A methionine sits in the middle of a greasy helical face on the target, a DUF306 domain-containing protein from Paraprevotella, with a leucine and a phenylalanine about one turn away. Around this helix, strands and loops supply both polar and nonpolar side chains. The binder is a helical minibinder of 72 residues. All structures and changes in binding described here come from computational modelling, not from measurement.

Target sequence: MMKRACLMAALMAATAFITIGCQNDTESRIAGIYEHPALPGQTFEFHADHTFMNTTGAGTMDCIIKHPGTWKVDGDSLIIANDIQNTTYEFGDSITEENKTLVKELFERMAQKRPERTAFKIIDVDEKMLSLEKNGQITTYVRTDSLNR

Starting binder sequence: EEEEEEESSEDYQEKIRKKAKKLAKKLLKRLGVKDDDNKDALKQLYKILVNQIQAFGMDDDALEDLLEDADE

That methionine is the target's Met110. Initially, the binder's first helix lies against target Leu102 and Leu106, its second runs from those leucines past Phe107 and Met110 to the strands, and its third covers Arg109, Met110 and Lys113. Each step edits the binder and is compared with the incumbent, the best design so far.

The first step, Glu7Met, leaves predicted affinity about the same. Neither side chain at this loop position makes steady contact with the target, so the added hydrophobic surface has no partner. The pose shifts, but the starting design remains the incumbent.

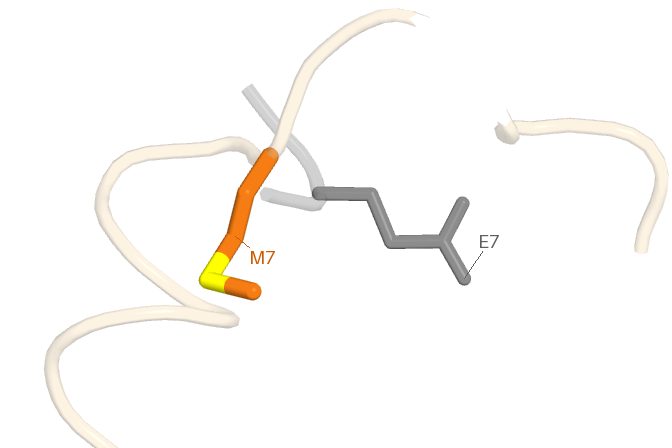
Glu7Met, with no target residue near enough to draw; close-ups show old side chains in gray, new ones in orange and target residues in blue. Only one of the repeated predictions is pictured each time, with dashes for its possible hydrogen bonds; the description keeps to bonds found in a majority of the models.

With Asn51Met + Gln52Leu, predicted affinity is higher, and both edits are kept. In the second helix, Asn51 gives up side-chain hydrogen bonds to target Gln42 and Thr56, while methionine packs against both and reaches Leu39 and Gly41. Leu52 loses the glutamine's bond to target Asn54 but stays on Phe107 and Met110. A hydrocarbon plausibly suits those nonpolar neighbours better than an amide, though the two edits cannot be credited separately.

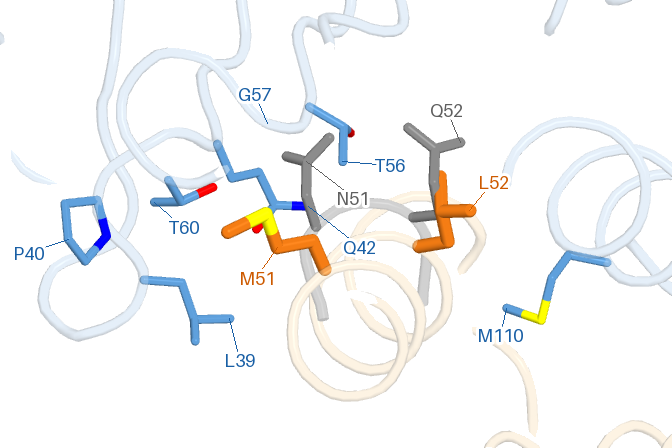
Asn51Met + Gln52Leu among target Leu39, Gln42, Thr56 and Met110.

Leu27Asn + Gln44Asn gives lower predicted affinity and is dropped. Leu27, in the first helix, rests on target Leu106, and Gln44, in the second, on Met61. The variant has no reliable pose. Asparagine is a poor cover for nonpolar surface and a weak helix former, so either edit could be responsible.

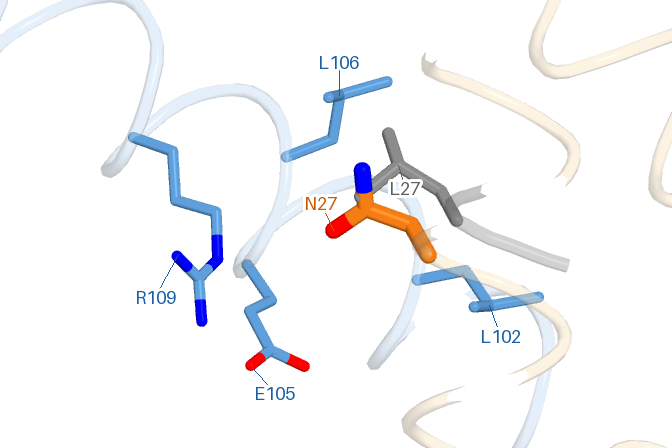
Leu27Asn beside target Leu102, Glu105, Leu106 and Arg109.

Predicted affinity is lower for Gly32Leu + Glu72Tyr, which is discarded. Neither loop position has a steady target partner in the incumbent, and the variant cannot be placed with confidence, so contacts offer no explanation. Glycine may permit a backbone turn that leucine resists.

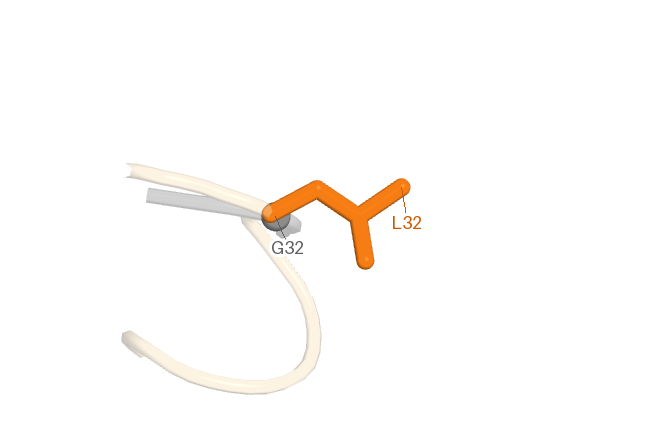
Gly32Leu laid onto the earlier pose, with no target residue near enough to draw.

Ala62Ser + Leu66Phe makes predicted affinity much lower, and the incumbent stands. In the third helix, Ala62 only grazes target Lys113, whereas Leu66 nestles against Arg109, Met110 and Lys113. No dependable pose emerges. A rigid ring may be too bulky for that space, although the serine could also weaken the helix.

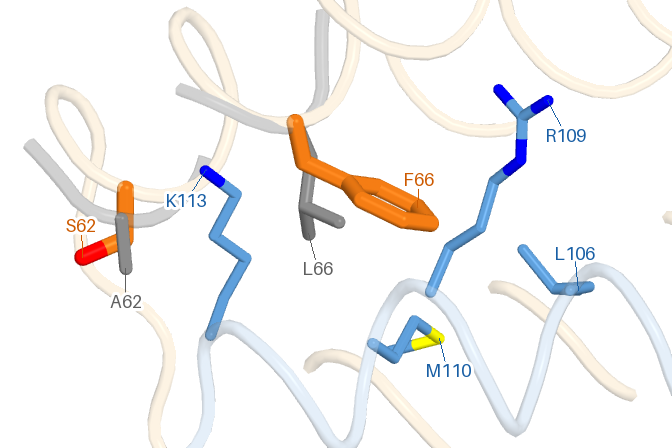
Ala62Ser + Leu66Phe near target Leu106, Arg109, Met110 and Lys113.

The next step, Leu31Gln + Lys47Tyr, yields higher predicted affinity and becomes the incumbent. Gln31, in the first helix, still lies on target Leu102. In the second helix, Lys47 has no steady partner, but tyrosine reaches target Met61, and aromatic rings pair well with methionine. Binder Ala41 and Gln44 also gain hydrogen bonds, to target Asn99 and the Ser94 backbone respectively, so the benefit may be spread over several positions.

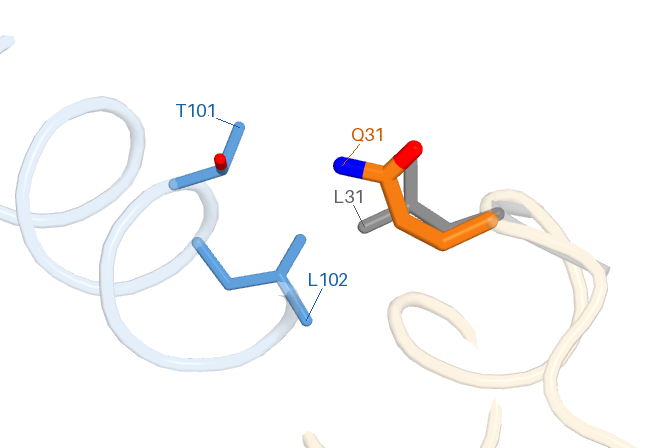
Leu31Gln beside target Thr101 and Leu102, with the old binder laid onto the new pose.

For Leu66Glu + Ala70Gln, predicted affinity is much lower, and the pair is rejected. Position 70 has no steady contact to lose, and the variant's pose is uncertain. Glutamate might seem a natural partner for target Arg109 and Lys113, but Leu66 also covers Met110, and putting a charge against that nonpolar surface is probably costly.

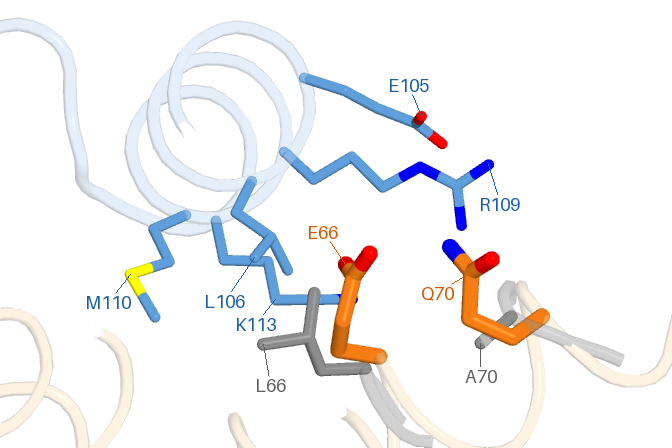
Leu66Glu + Ala70Gln laid onto the earlier pose near target Arg109, Met110 and Lys113.

Gln44Phe, on its own, gives much lower predicted affinity. In this incumbent, Gln44 packs on target Ile95 and hydrogen-bonds to Asn99 and to the backbone of Ser94 and Thr96. Phenylalanine finds nonpolar company in target Met61, Cys63, Ile95 and Val103, but cannot make those bonds. The packing apparently fails to repay their loss, and glutamine stays.

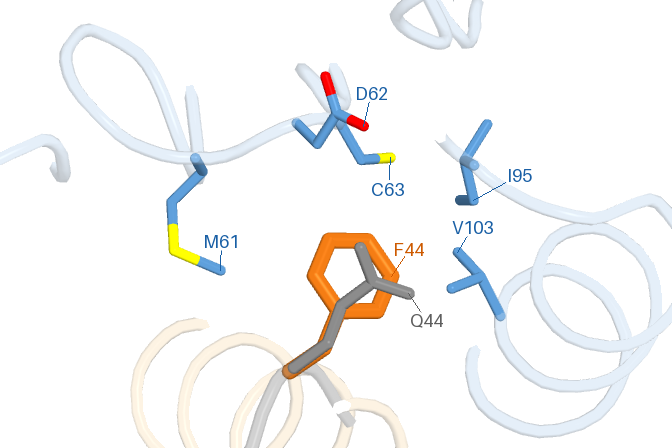
Gln44Phe among target Met61, Cys63, Ile95 and Val103, with the old binder laid onto the new pose.

Predicted affinity is also much lower with Gln44Glu, which is not kept. Glutamate has nearly the shape of glutamine but cannot donate a hydrogen bond, and it ends up touching only target Met61. Taken with the phenylalanine, this suggests that the amide's bonds matter in this incumbent's pose.

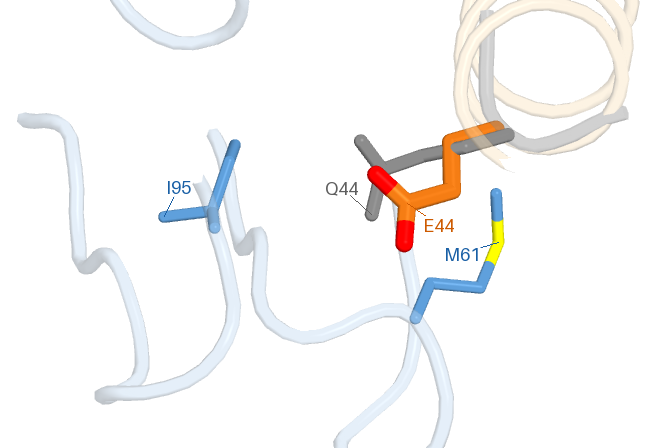
Gln44Glu near target Met61 and Ile95, with the old binder laid onto the new pose.

Gln54Asp brings higher predicted affinity and is carried forward. Late in the second helix, glutamine merely leans on target Leu39. The shorter aspartate settles against target His36 and Tyr141 and hydrogen-bonds to Gln42 and Tyr141, whose donor groups probably suit a carboxylate. Elsewhere, binder Ser9 gains a bond to target Gln137, and Gln44 lets go of the Ser94 backbone.

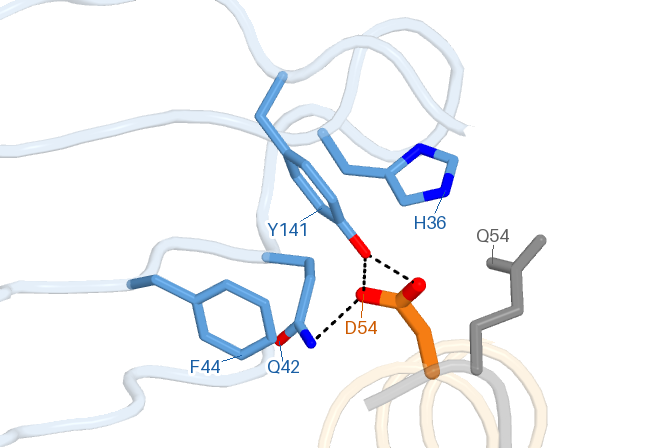
Gln54Asp among target His36, Gln42, Phe44 and Tyr141, with the old binder laid onto the new pose.

With Met51Gln + Leu66Val, predicted affinity is higher, and the pair joins the incumbent. Gln51 retains the methionine's packing on target Leu39, Gln42 and Thr56 and its backbone bond to Gln42, while adding a hydrogen bond to the Gly57 backbone. Val66 still meets target Arg109, Met110 and Lys113, and binder Leu63 now reaches Met110. The added bond and the more compact hydrophobe are both plausible contributors.

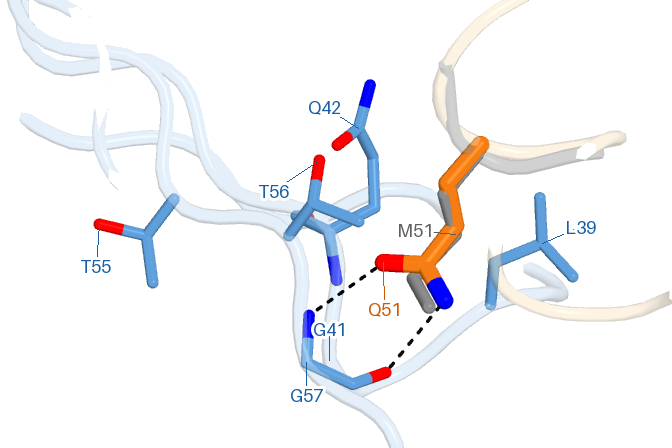
Met51Gln beside target Leu39, Gln42, Thr56 and Gly57.

Gln13Asn + Met58Val results in much lower predicted affinity and is set aside. In the first helix, Gln13 hydrogen-bonds to target Gln137, which asparagine hardly reaches. In the loop after the second helix, Met58 spans target Met110, Lys113 and Arg114; valine keeps only Met110 and the backbone bond to Asn135. Both edits shorten a side chain, and the lost reach is the likely cost.

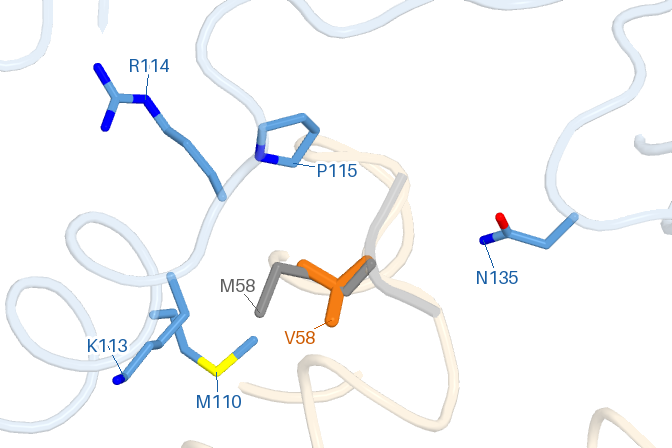
Met58Val near target Met110, Lys113, Arg114 and Asn135.

Gln13Glu + Gln44Glu leaves predicted affinity essentially unchanged and is not adopted. Glu13 also loses the bond to target Gln137, which hints that Met58Val was the costlier edit in the previous step. Glu44 just brushes target Met61, Ile95 and Asn99. Its earlier penalty is not apparent, perhaps because Gln44 by now only packs on Met61 and has no hydrogen bonds to lose. The effect of an edit can depend on the design that receives it.

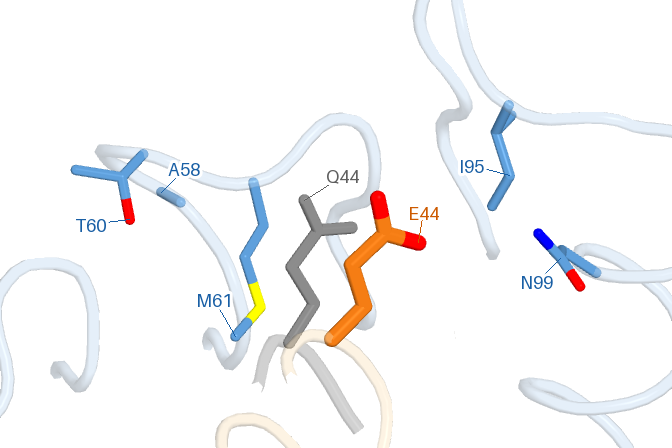
Gln44Glu near target Met61, Ile95 and Asn99.

Predicted affinity holds level with Ser9Pro, so serine remains. In this incumbent it only skims target Gly136 and Gln137, and proline skims Gly136. Little contact is at stake, and the start of a helix, where this residue sits, usually accommodates proline.

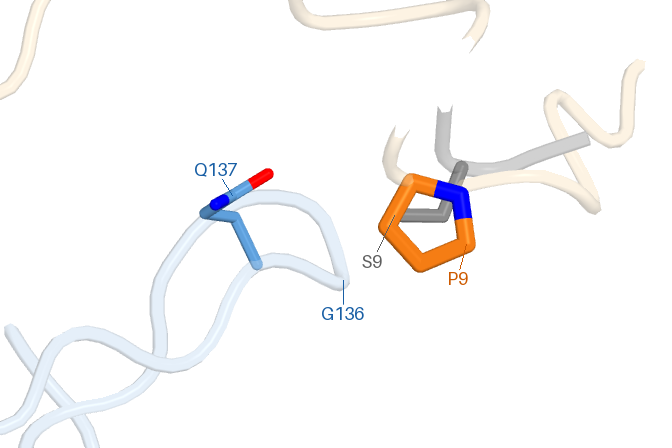
Ser9Pro beside target Gly136 and Gln137.

Leu45Phe + Leu52Ile makes no clear difference to predicted affinity and is passed over. In the second helix, Phe45 adds target Met61 and Val103 to the leucine's contact with Leu102, while Ile52 keeps Phe107 and Met110. However, binder Ile48 loses target Val103 and Phe56 loses Met110, so packing seems to be redistributed without net gain.

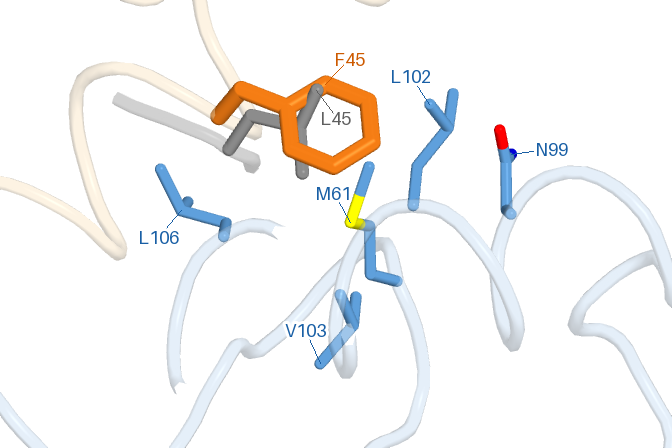
Leu45Phe among target Met61, Leu102, Val103 and Leu106.

Leu27Gln + Leu52Ala leads to much lower predicted affinity, and both leucines stay. Leu27 covers target Leu106, and Leu52 covers Phe107 and Met110. The variant has no trustworthy pose, but making one residue polar and truncating the other would be expected to weaken the hydrophobic centre. Their separate shares are unknown.

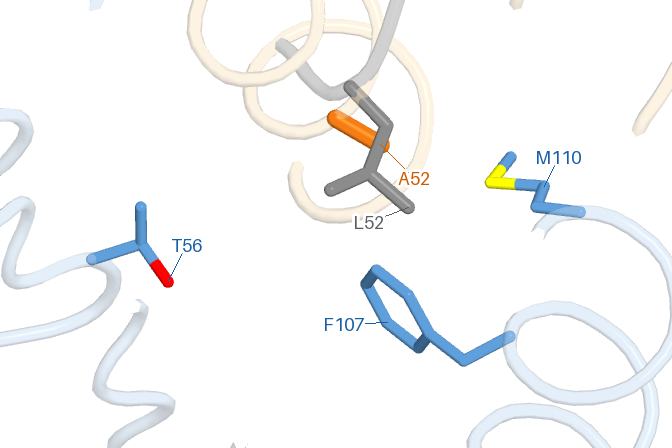
Leu52Ala near target Thr56, Phe107 and Met110.

Leu49Ala gives higher predicted affinity and becomes the incumbent. Alanine, in the middle of the second helix, still touches target Leu106 and Met110, as leucine did. Binder Leu23 gains target Met110, Leu27 gains Glu105 and Tyr47 regains Met61, although Phe56 and Leu63 leave Met110. The leucine may have been crowding the interface, so that a methyl group lets its neighbours settle more comfortably.

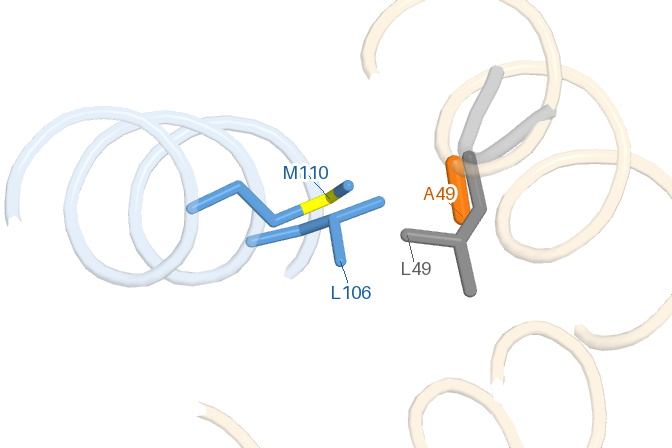
Leu49Ala against target Leu106 and Met110.

With Ala41Leu + Met58Phe, predicted affinity stays about where it was, and neither edit is kept. Leu41, in the second helix, packs on target Asn99, which alanine scarcely reaches. Phe58 extends the methionine's coverage of target Met110 and Lys113 to Arg114 and Pro115. Losses elsewhere, including binder Leu28 from target Leu102, may offset these gains.

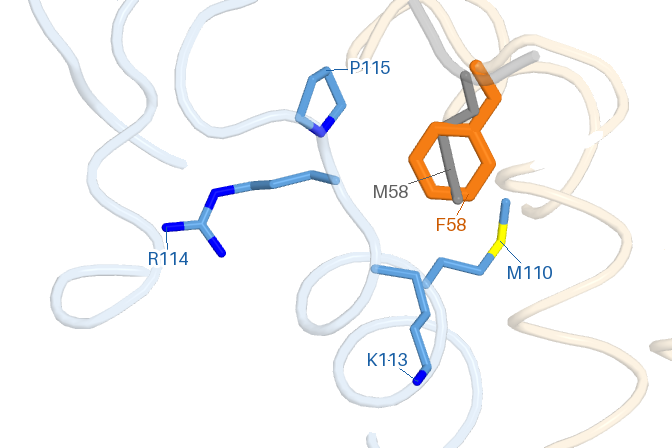
Met58Phe beside target Met110, Lys113, Arg114 and Pro115.

Predicted affinity is much lower for Leu27Met + Phe56Asp, which is rejected. Met27 keeps target Glu105 and Leu106 and adds Leu102 and Arg109. Phe56, at the end of the second helix, fills a pocket lined by target His67, Asn82, Ile84, Phe107, Ala111 and Arg114. Aspartate forms a salt bridge with Arg114 and a hydrogen bond to Thr118 but vacates most of that pocket, and binder Met58 loses its bond to target Asn135. The emptied pocket is the likelier cause, though the edits are not tested apart.

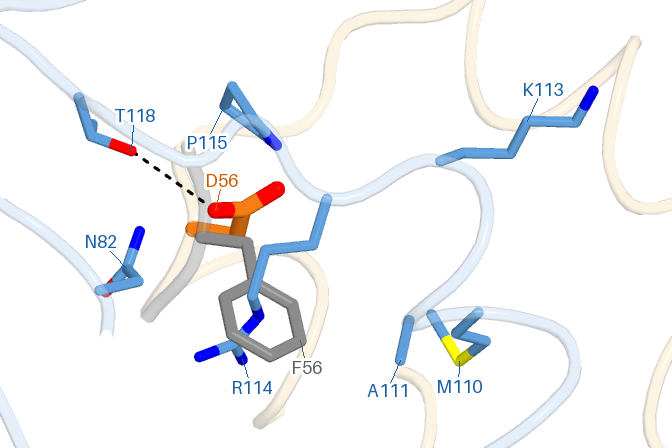
Phe56Asp near target Asn82, Ala111, Arg114 and Thr118.

The best design overall is the incumbent established by Leu49Ala. Relative to the start it carries Leu31Gln + Lys47Tyr + Leu49Ala + Asn51Gln + Gln52Leu + Gln54Asp + Leu66Val. Its predicted affinity is much higher, and its interface is modelled with confidence.

Final binder sequence: EEEEEEESSEDYQEKIRKKAKKLAKKLLKRQGVKDDDNKDALKQLYYIAVQLIDAFGMDDDALEDVLEDADE

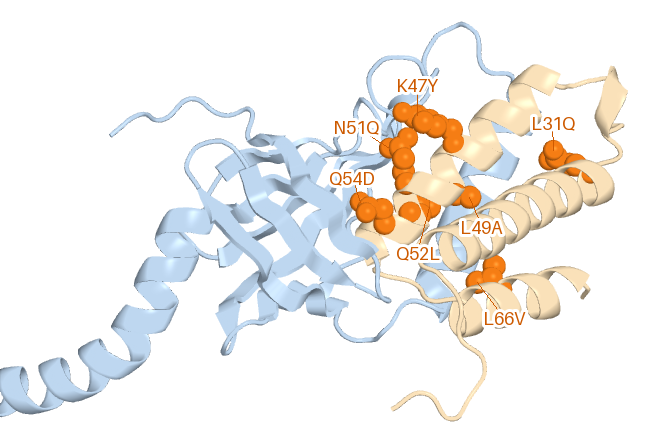
The final complex, with the target in pale blue, the binder in pale orange and side chains that differ from the start as orange spheres.

Against this target, the predictions favor a well-fitted nonpolar cover for Leu102, Leu106, Phe107 and Met110, supplied by binder Leu23, Leu27, Leu45, Ile48 and Leu52. Size appears to matter at each position: alanine at 49, a compact hydrophobe such as valine at 66, a long or aromatic side chain at 58, and phenylalanine in the pocket at 56. Around that centre, they favor polar groups with definite partners. Binder Asp54 engages target Gln42 and Tyr141, Gln51 reaches the Gly57 backbone, Tyr47 lies on Met61 and bonds to the Pro40 backbone, and Asp69 pairs with Lys113. Only the edits to Ala49 and Asp54 show their benefit in isolation; the other kept edits arrive in pairs.

The predictions argue against small or polar replacements at 27, 52 and 56, a ring or a charge at 66, a short side chain at 58 and the loss of Gly32, although all of this evidence comes from paired edits. They also favor keeping glutamine at 44 whenever its amide is bonded to the target, and they show no clear gain from simply adding bulk at 7, 41 or 45.